# Fitting an antibody to the helical face of a bacterial response regulator

A protein surface that mixes oily and charged side chains poses a chemical problem. Covering its nonpolar groups releases ordered water, but covering a charge is costly unless the binder supplies a polar partner. The site on this bacterial response regulator is such a surface, with leucines and phenylalanines lying among glutamates and lysines on helices and their adjoining loops.

Target sequence: MAMPLLVSVVDDDESVRESLPDLLKEFGFAVQAFSSAKEFLASGDVDSTRCLILDIAMPGMSGPDLQRELVQRGQPIPIIFITAHGDVTDRPRLIRLGAVECLFKPFSEAALLKALNAALLGR

Starting antibody Fv: VH: EVQLVQSGAEVKKPGESLKISCKGSGYTYILYIMGWVRQMPGKGLEWMGIIILYNSKIRYSPSFQGQVTISADKSITTAYLQWSSLKASDTAMYYCARLFPGLSDEDYGLWGQGTLVTVSS VL: DIVMTQTPLSSPVTLGQPASISCRSSQSLGSHLFGNPLSWLQQRPGQPPRLLIYEVSNRASGVPDRFSGSGAGTDFTLKISRVEAEDVGVYYCMQDSVLSITFGGGTKVEIK

Structure prediction before any mutation:
Amino acid sequence: MAMPLLVSVVDDDESVRESLPDLLKEFGFAVQAFSSAKEFLASGDVDSTRCLILDIAMPGMSGPDLQRELVQRGQPIPIIFITAHGDVTDRPRLIRLGAVECLFKPFSEAALLKALNAALLGR
Amino acid sequence: EVQLVQSGAEVKKPGESLKISCKGSGYTYILYIMGWVRQMPGKGLEWMGIIILYNSKIRYSPSFQGQVTISADKSITTAYLQWSSLKASDTAMYYCARLFPGLSDEDYGLWGQGTLVTVSS
Amino acid sequence: DIVMTQTPLSSPVTLGQPASISCRSSQSLGSHLFGNPLSWLQQRPGQPPRLLIYEVSNRASGVPDRFSGSGAGTDFTLKISRVEAEDVGVYYCMQDSVLSITFGGGTKVEIK
């Protein structure tokens, strides 16, 4: 029996951390959720994370700050950004920096699953 | 071309086994969730269950848990619906469907043509 | 489980006149994160279902703009602004979330 792949969720919004893991588990993933980028970086889960779902706007270290930190550490994890902001101008920049996708809240379950599969098929 | 093609109509007797198929083509199969829907003669649509094609995880509607088996073979992009012992009350039209509209306009509304299953003595 | 209740059960309509179909869910659909997975299907006589509307108000590709969807919370509506002969069939509302999948009971639209 294959171990489920670990998807980590980093978002300071408690409602995201409460609802998103249930959907991801129904998609068949293992899930860990973190309230901040620092919490994720301090966890033992960085090396085992196969895809990171990452909020853009967080206090302290932002989503893009975490992306840069992971690159600097030589730990490139496929990243799917999520944002409450409707500003689409950030999407091209985040993709150029290596993100798999950027999804605007609210986003469809299908869009999330497609982005996850794209991130993981590259393994 | 993007499509779901189901196996042909079946005439069976109570107690026989049956496996019907739904082949998807023209899209990246693993990215989607496939569902099975029953429509009894003259009745509405009933959700039977889904399969998440990435990892083959299956979730059944409570009414159909233990009544049917859902499966898929990803190598030939085909989903299956299967009975070990048919009943006359299984007489119905069965549809496969890709649950979500896609991520673009071209991915919308994909349903198979249906498979009529008739179970009679 | 969520119950989806459609009204009317049958909607006989004169050609060229509007039709309006209501769908009520037993609890609020959607979430701030995933939006509202309320869809409308059309099933013409002898044909498989066809997606018309997804996420409350978005028309699927190839669906004429005489079809429109609206609603929020527990109350949703499909409108056909001018019914044509090809619009005869049964219409279903549907919640199509992987967490919860539910059909309404259907509404038959027919020409009188």

All structures and binding effects described here were model predictions, and experiments might show something different. Residues are numbered sequentially along each chain, not by an antibody convention. Each variant made one replacement in the baseline, meaning the best design up to that point.

## 1. Light-chain V98N

Light-chain Val98, in CDR-L3, rested against target Phe27, and its backbone hydrogen-bonded to target Glu109. When V98N was introduced into the baseline, predicted binding was weakened, so valine stayed.

The variant could not be placed reliably on the target, leaving its contacts unknown. A polar amide was probably a poor substitute for a hydrocarbon beside an aromatic ring.

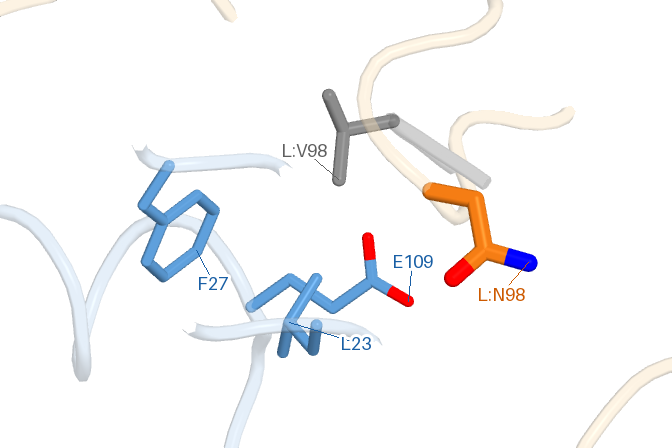
Light-chain V98N is shown with the old side chain in gray, the new one in orange, and target Leu23, Phe27 and Glu109 in blue. The close-ups each come from a single predicted structure, whose polar contacts are dashed; the text counts only contacts that most of the models share.

## 2. Heavy-chain F100S

In CDR-H3, heavy-chain Phe100 lay against target Ala110. Given F100S, the variant was expected to fall far short of the baseline in binding the target, and it was set aside.

No dependable bound structure emerged. Alanine leaves room for a large neighbor to approach its helix, and serine may have been too small and polar to fill that space or support the loop.

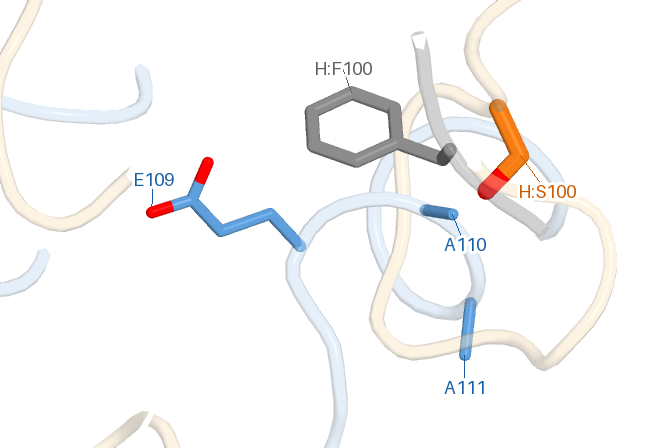
Heavy-chain F100S, with the variant laid onto the earlier design's pose, appears beside target Glu109, Ala110 and Ala111.

## 3. Light-chain H32G

Light-chain His32, in CDR-L1, formed a hydrogen bond with target Ser15. The binder with H32G was predicted to bind about as avidly as the baseline, which kept its histidine.

Glycine only grazed target Pro106. Light-chain Phe34 gained contact with target Ser19, while heavy-chain Leu31 lost contact with target Lys114. The histidine's bond was perhaps worth little, since water can satisfy an exposed serine equally well.

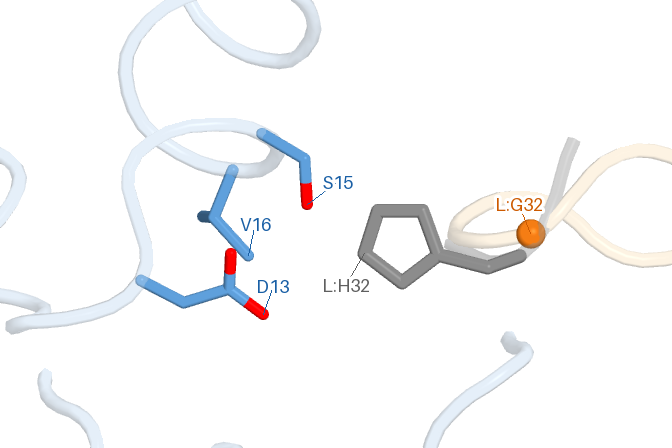
Light-chain H32G is shown near target Asp13, Ser15 and Val16.

## 4. Light-chain S97F

Light-chain Ser97, in CDR-L3, hydrogen-bonded to target Glu109. Against the target, the S97F form performed worse than the baseline in the predictions and was dropped.

Its bound arrangement was too uncertain to interpret. A phenyl ring cannot replace a hydroxyl as a donor to a carboxylate, and its bulk may also have crowded the loop.

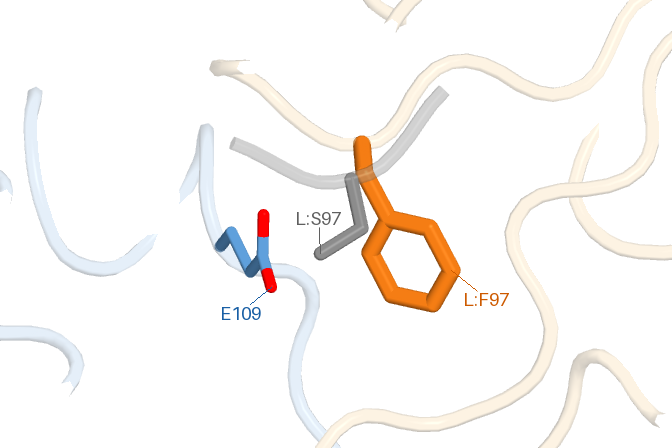
Light-chain S97F is shown with target Glu109.

## 5. Heavy-chain L31I

Heavy-chain Leu31, in CDR-H1, leaned on target Lys114 and Asn117. When L31I was introduced, modelled binding improved greatly, and this variant became the baseline.

Isoleucine nestled among target Phe29, Leu113 and Leu120, with its backbone hydrogen-bonded to target Asn117. Heavy-chain Ile30 and Pro101 gained contact with target Leu120 and Ala110, respectively, and heavy-chain Tyr54 left target Asn117 and bonded to the backbone of target Leu5. Heavy-chain Ile33 lost contact with target Leu113, and heavy-chain Asn55 lost its bond to the backbone of target Phe27.

Leucine and isoleucine are isomers, so shape was the likely cause. Branching nearer the backbone seems to have let the loop settle into a hydrophobic patch.

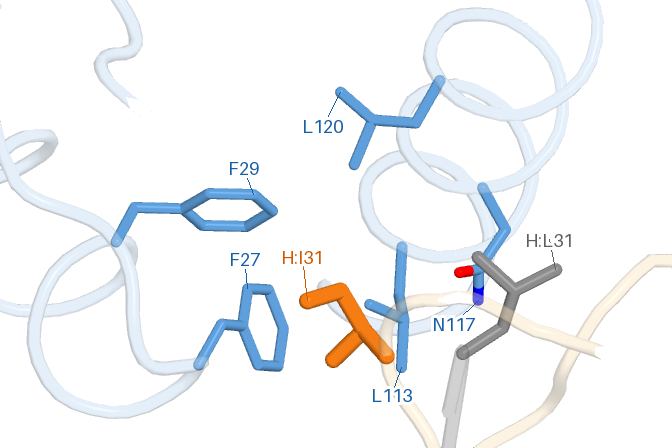
Heavy-chain L31I, with the old binder laid onto the new pose, appears among target Phe27, Phe29, Leu113, Asn117 and Leu120.

## 6. Heavy-chain Y54W

Heavy-chain Tyr54, in CDR-H2, touched target Leu5 and hydrogen-bonded to the backbone of target Met3 and Leu5. Given Y54W, the variant was expected to bind far more weakly than the baseline, so tyrosine remained.

Tryptophan instead bonded to the backbone of target Phe27 and lay against target Phe29. Heavy-chain Asn55 lost its bond to the backbone of target Gly28, and light-chain Val98 lost contact with target Glu26, although light-chain Phe34 reached target Glu109. The larger ring, with its donor in a different place, probably disturbed the fit of CDR-H2 along the target's main chain.

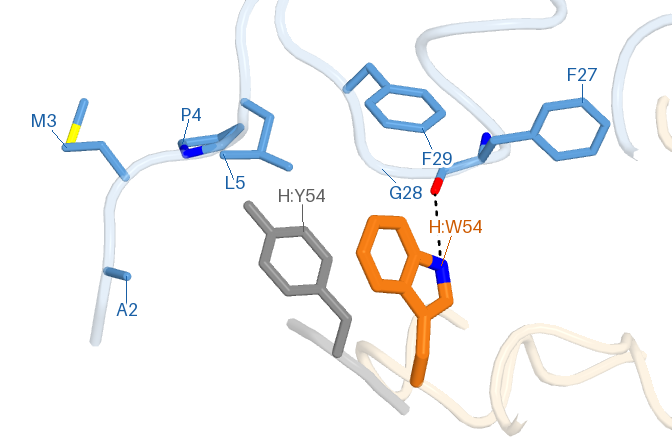
Heavy-chain Y54W is shown with target Met3, Leu5, Phe27, Gly28 and Phe29.

## 7. Light-chain F34T

Light-chain Phe34, in CDR-L1, covered target Leu20, Leu23 and Phe107. The F34T form was computed to perform on a par with the baseline and was not adopted.

Threonine made only glancing contact with target Leu23, Pro106, Phe107 and Glu109. Heavy-chain Tyr54 lost its bond to the backbone of target Leu5, and light-chain Val98 drew away from target Leu23. The contacts did not explain why these losses were tolerated.

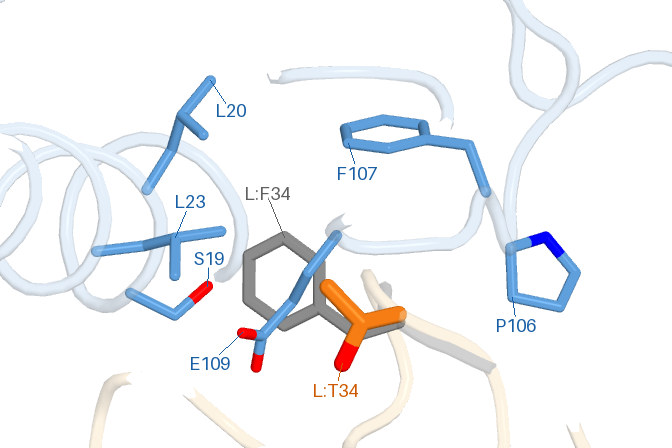
Light-chain F34T is shown with target Leu20, Leu23, Pro106, Phe107 and Glu109.

## 8. Heavy-chain I31N

Heavy-chain Ile31 sat among target Phe29, Leu113 and Leu120, its backbone bonded to target Asn117. The binder with I31N was predicted to bind far less avidly than the baseline, and isoleucine was retained.

Asparagine hydrogen-bonded to target Asn117 but gave up the hydrophobic patch. Heavy-chain Ile30 lost target Leu120, and heavy-chain Tyr54 and Asn55 lost bonds to the target backbone. New contacts, from heavy-chain Tyr54 to target Phe29 and Leu121 and from heavy-chain Leu103 to target Lys114, did not compensate. Taken with the leucine result, this suggested a need for both nonpolar character and a particular shape.

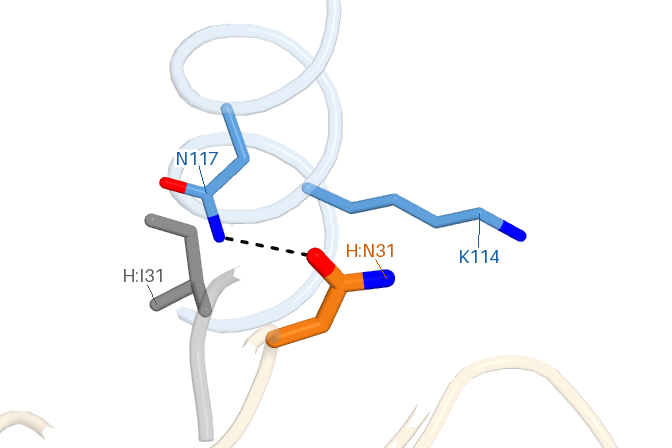
Heavy-chain I31N, with the old binder laid onto the new pose, appears beside target Lys114 and Asn117.

## 9. Light-chain L99F

Light-chain Leu99, in CDR-L3, contacted target Leu23 and Glu26. When L99F was introduced, predicted binding improved, and the replacement was carried forward.

Phenylalanine kept those neighbors and also reached target Asp22, while light-chain Val98 lost contact with target Leu23. The longer side chain probably covered more of the helix, where even acidic residues offer carbon atoms to lean on.

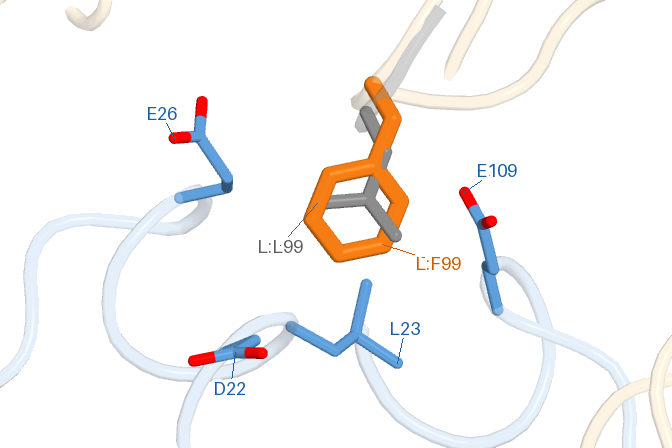
Light-chain L99F is shown with target Asp22, Leu23, Glu26 and Glu109.

## 10. Light-chain S97D

Light-chain Ser97 still held its hydrogen bond to target Glu109. Given S97D, the variant was expected to fall well behind the baseline in binding, a large loss that left serine in place.

Aspartate found no lasting partner on the target, and light-chain His32 lost its hold on target Ser15. Repulsion between carboxylates was a likely cause. Both aspartate and phenylalanine removed a small hydrogen-bond donor, which appeared to be what this position needed.

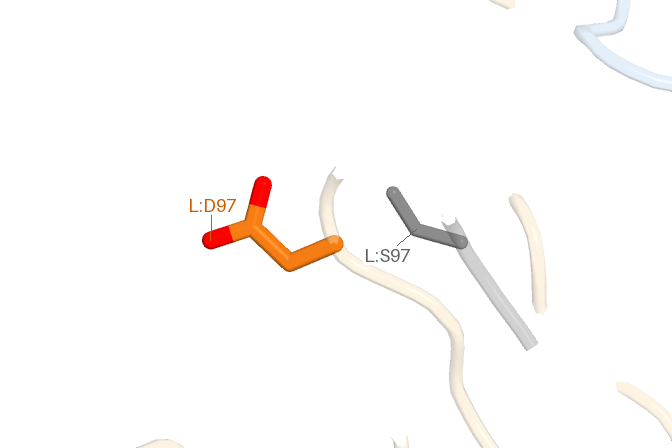
Light-chain S97D is shown with the old binder laid onto the new pose and no target residue near enough to draw.

## 11. Heavy-chain Y108R

Heavy-chain Tyr108, in CDR-H3, only brushed target Ala110. Against the target, the Y108R form performed better in the predictions and became the baseline.

Arginine likewise only skimmed that alanine, but nearby heavy-chain Asp105 gained contact with target Lys114. The arginine's own contacts did not explain the gain, which may have come indirectly through the loop's shape or charge.

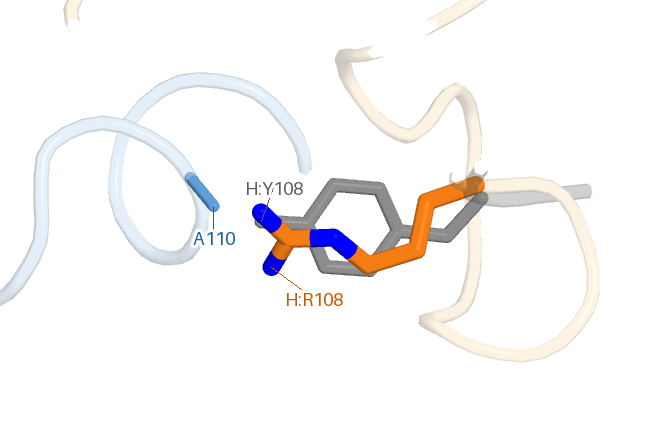
Heavy-chain Y108R is shown with target Ala110.

## 12. Heavy-chain I30V

Heavy-chain Ile30, in CDR-H1, rested on target Leu120. The binder with I30V was predicted to bind about as avidly as the baseline, which stayed unchanged.

Valine kept that contact and hydrogen-bonded through its backbone to target Asn117, while heavy-chain Ile31 gained contact with target Phe27. A slightly smaller branched side chain apparently did the same job.

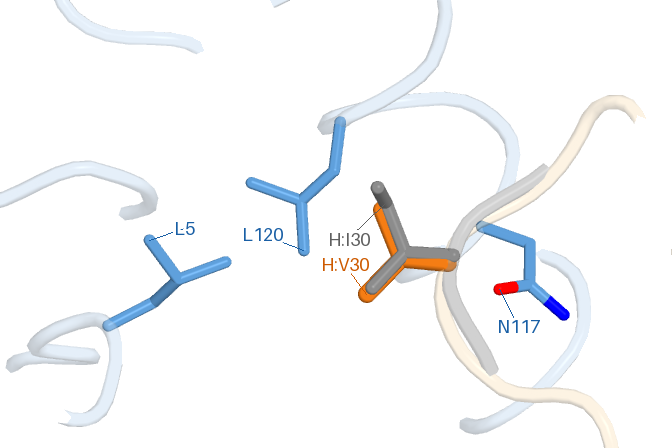
Heavy-chain I30V is shown with target Leu5, Asn117 and Leu120.

## 13. Heavy-chain Y29A

Heavy-chain Tyr29, also in CDR-H1, lay against target Asn117. When Y29A was introduced, computed binding was left essentially unchanged, and tyrosine was kept.

Alanine scarcely reached target Asn117 and Leu121. However, heavy-chain Ile30 gained contact with target Leu121, and heavy-chain Tyr54 bonded to the backbone of target Leu5. Either the ring contributed little, or these adjustments offset its removal.

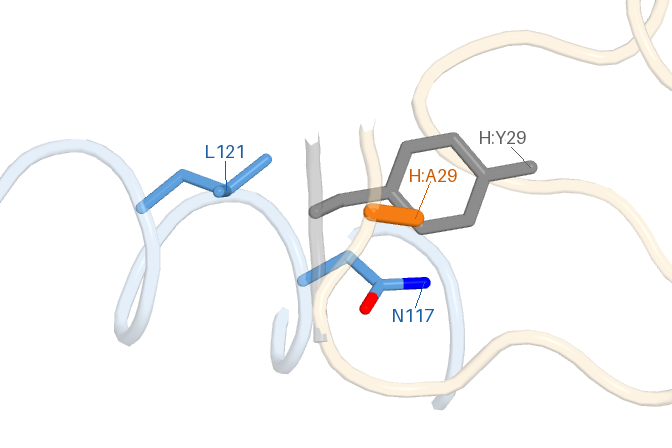
Heavy-chain Y29A is shown with target Asn117 and Leu121.

## 14. Light-chain H32P

Light-chain His32 both touched and hydrogen-bonded to target Ser15. Given H32P, the variant was expected to roughly equal the baseline in binding, and it was not carried forward.

Proline made faint contact with target Pro106, and light-chain Gly35 lost its main-chain bond to target Phe107. With both flexible glycine and rigid proline tolerated here, the histidine seemed dispensable.

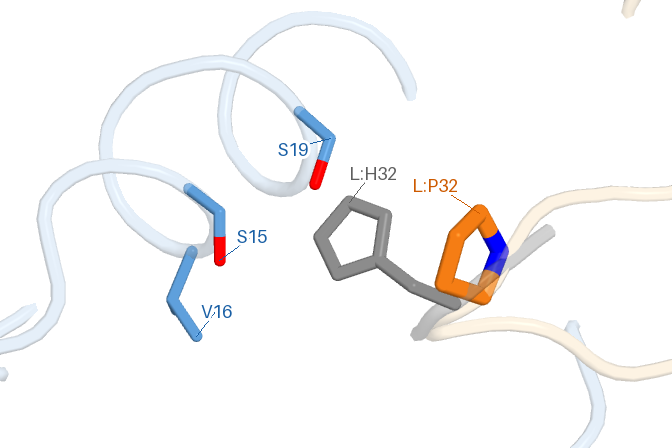
Light-chain H32P is shown with target Ser15, Val16 and Ser19.

## 15. Light-chain F99R

Light-chain Phe99 spanned target Asp22, Leu23 and Glu26. The F99R form was modelled as performing on a par with the baseline, so phenylalanine stayed.

Arginine lay along target Glu26 and formed a salt bridge with target Glu109. Charge pairing plausibly made up for the reduced packing, giving a long side chain another way to suit this acidic region.

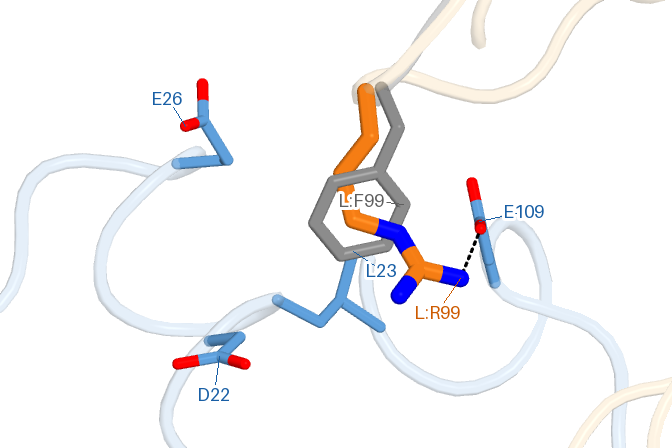
Light-chain F99R is shown with target Asp22, Leu23, Glu26 and Glu109.

## 16. Light-chain G35H

Light-chain Gly35, in CDR-L1, shared a backbone-to-backbone hydrogen bond with target Phe107. The binder with G35H was expected to bind about as avidly as the baseline, and glycine remained.

Histidine preserved that bond, added one to the backbone of target Pro106, and lay against target Pro106, Phe107 and Ser108. Elsewhere, heavy-chain Tyr54 lost its bond to the backbone of target Gly28, and light-chain Phe34 left target Ser19. The gains and losses may have cancelled.

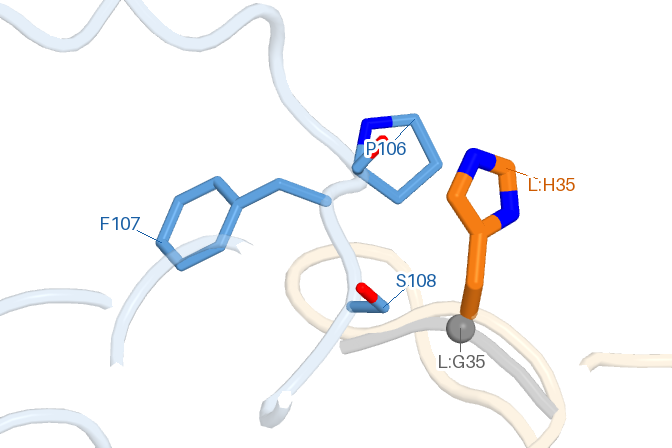
Light-chain G35H is shown with target Pro106, Phe107 and Ser108.

## 17. Heavy-chain I52V

Heavy-chain Ile52, in CDR-H2, pressed against target Phe27. When I52V was introduced, predicted binding was essentially unchanged, and the baseline stood.

Valine met the same ring, and heavy-chain Tyr54 gained contact with target Leu5. Isoleucine's extra carbon was apparently unnecessary.

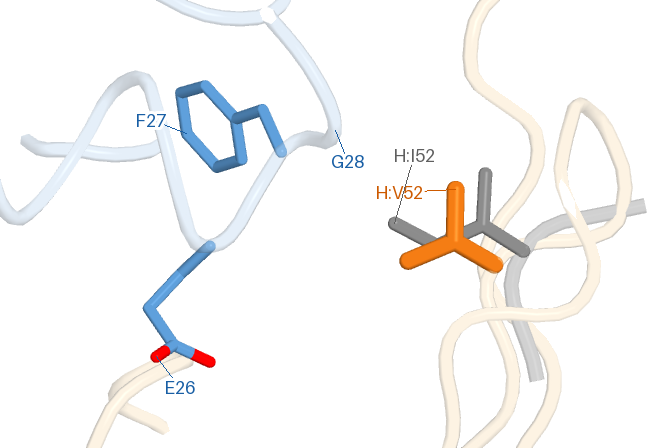
Heavy-chain I52V is shown with target Glu26, Phe27 and Gly28.

## What this target wants from a binder

The best design of the series combined heavy-chain L31I and Y108R with light-chain L99F. It was predicted to bind far better than the starting antibody, and its interface was modelled with confidence.

Final antibody Fv: VH: EVQLVQSGAEVKKPGESLKISCKGSGYTYIIYIMGWVRQMPGKGLEWMGIIILYNSKIRYSPSFQGQVTISADKSITTAYLQWSSLKASDTAMYYCARLFPGLSDEDRGLWGQGTLVTVSS VL: DIVMTQTPLSSPVTLGQPASISCRSSQSLGSHLFGNPLSWLQQRPGQPPRLLIYEVSNRASGVPDRFSGSGAGTDFTLKISRVEAEDVGVYYCMQDSVFSITFGGGTKVEIK

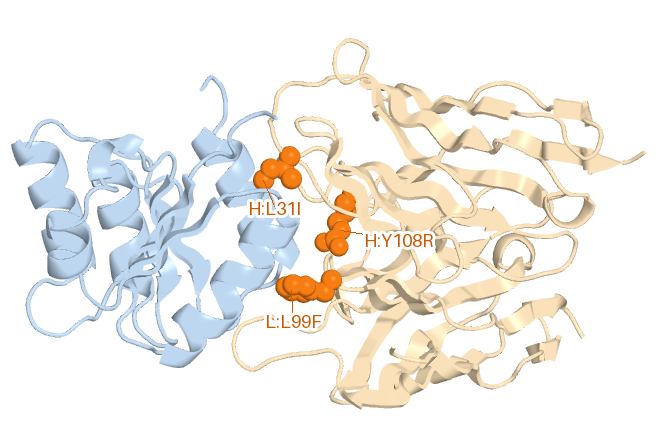
The whole final complex is shown with the target in pale blue, the binder in pale orange, and side chains that differ from the start as orange spheres.

On the heavy chain, the predictions strongly favored isoleucine at position 31, which ended up against target Phe29, Leu113, Leu116 and Asn117. They also favored tyrosine over tryptophan at position 54, beside the target backbone, and phenylalanine over serine at position 100, even though that ring was not among the final design's main contacts. Arginine was preferred at heavy-chain position 108, near the salt bridge between heavy-chain Asp105 and target Lys114.

On the light chain, the predictions favored a small donor at position 97 for target Glu109, a nonpolar residue at 98 for target Phe27, and a large aromatic or positive side chain at 99 near target Glu26. Light-chain Leu33 lay among target Val16, Leu20, Lys105 and Phe107 but was never varied. Heavy-chain positions 29, 30 and 52 and light-chain positions 32, 34 and 35 tolerated the individual replacements tried.

The predictions argued against polar amides at the hydrophobic contacts of heavy-chain 31 and light-chain 98, and against bulk or negative charge at light-chain 97. Overall, they favored closely fitting nonpolar side chains on the target's oily patches, with compatible polar partners for the charges around them.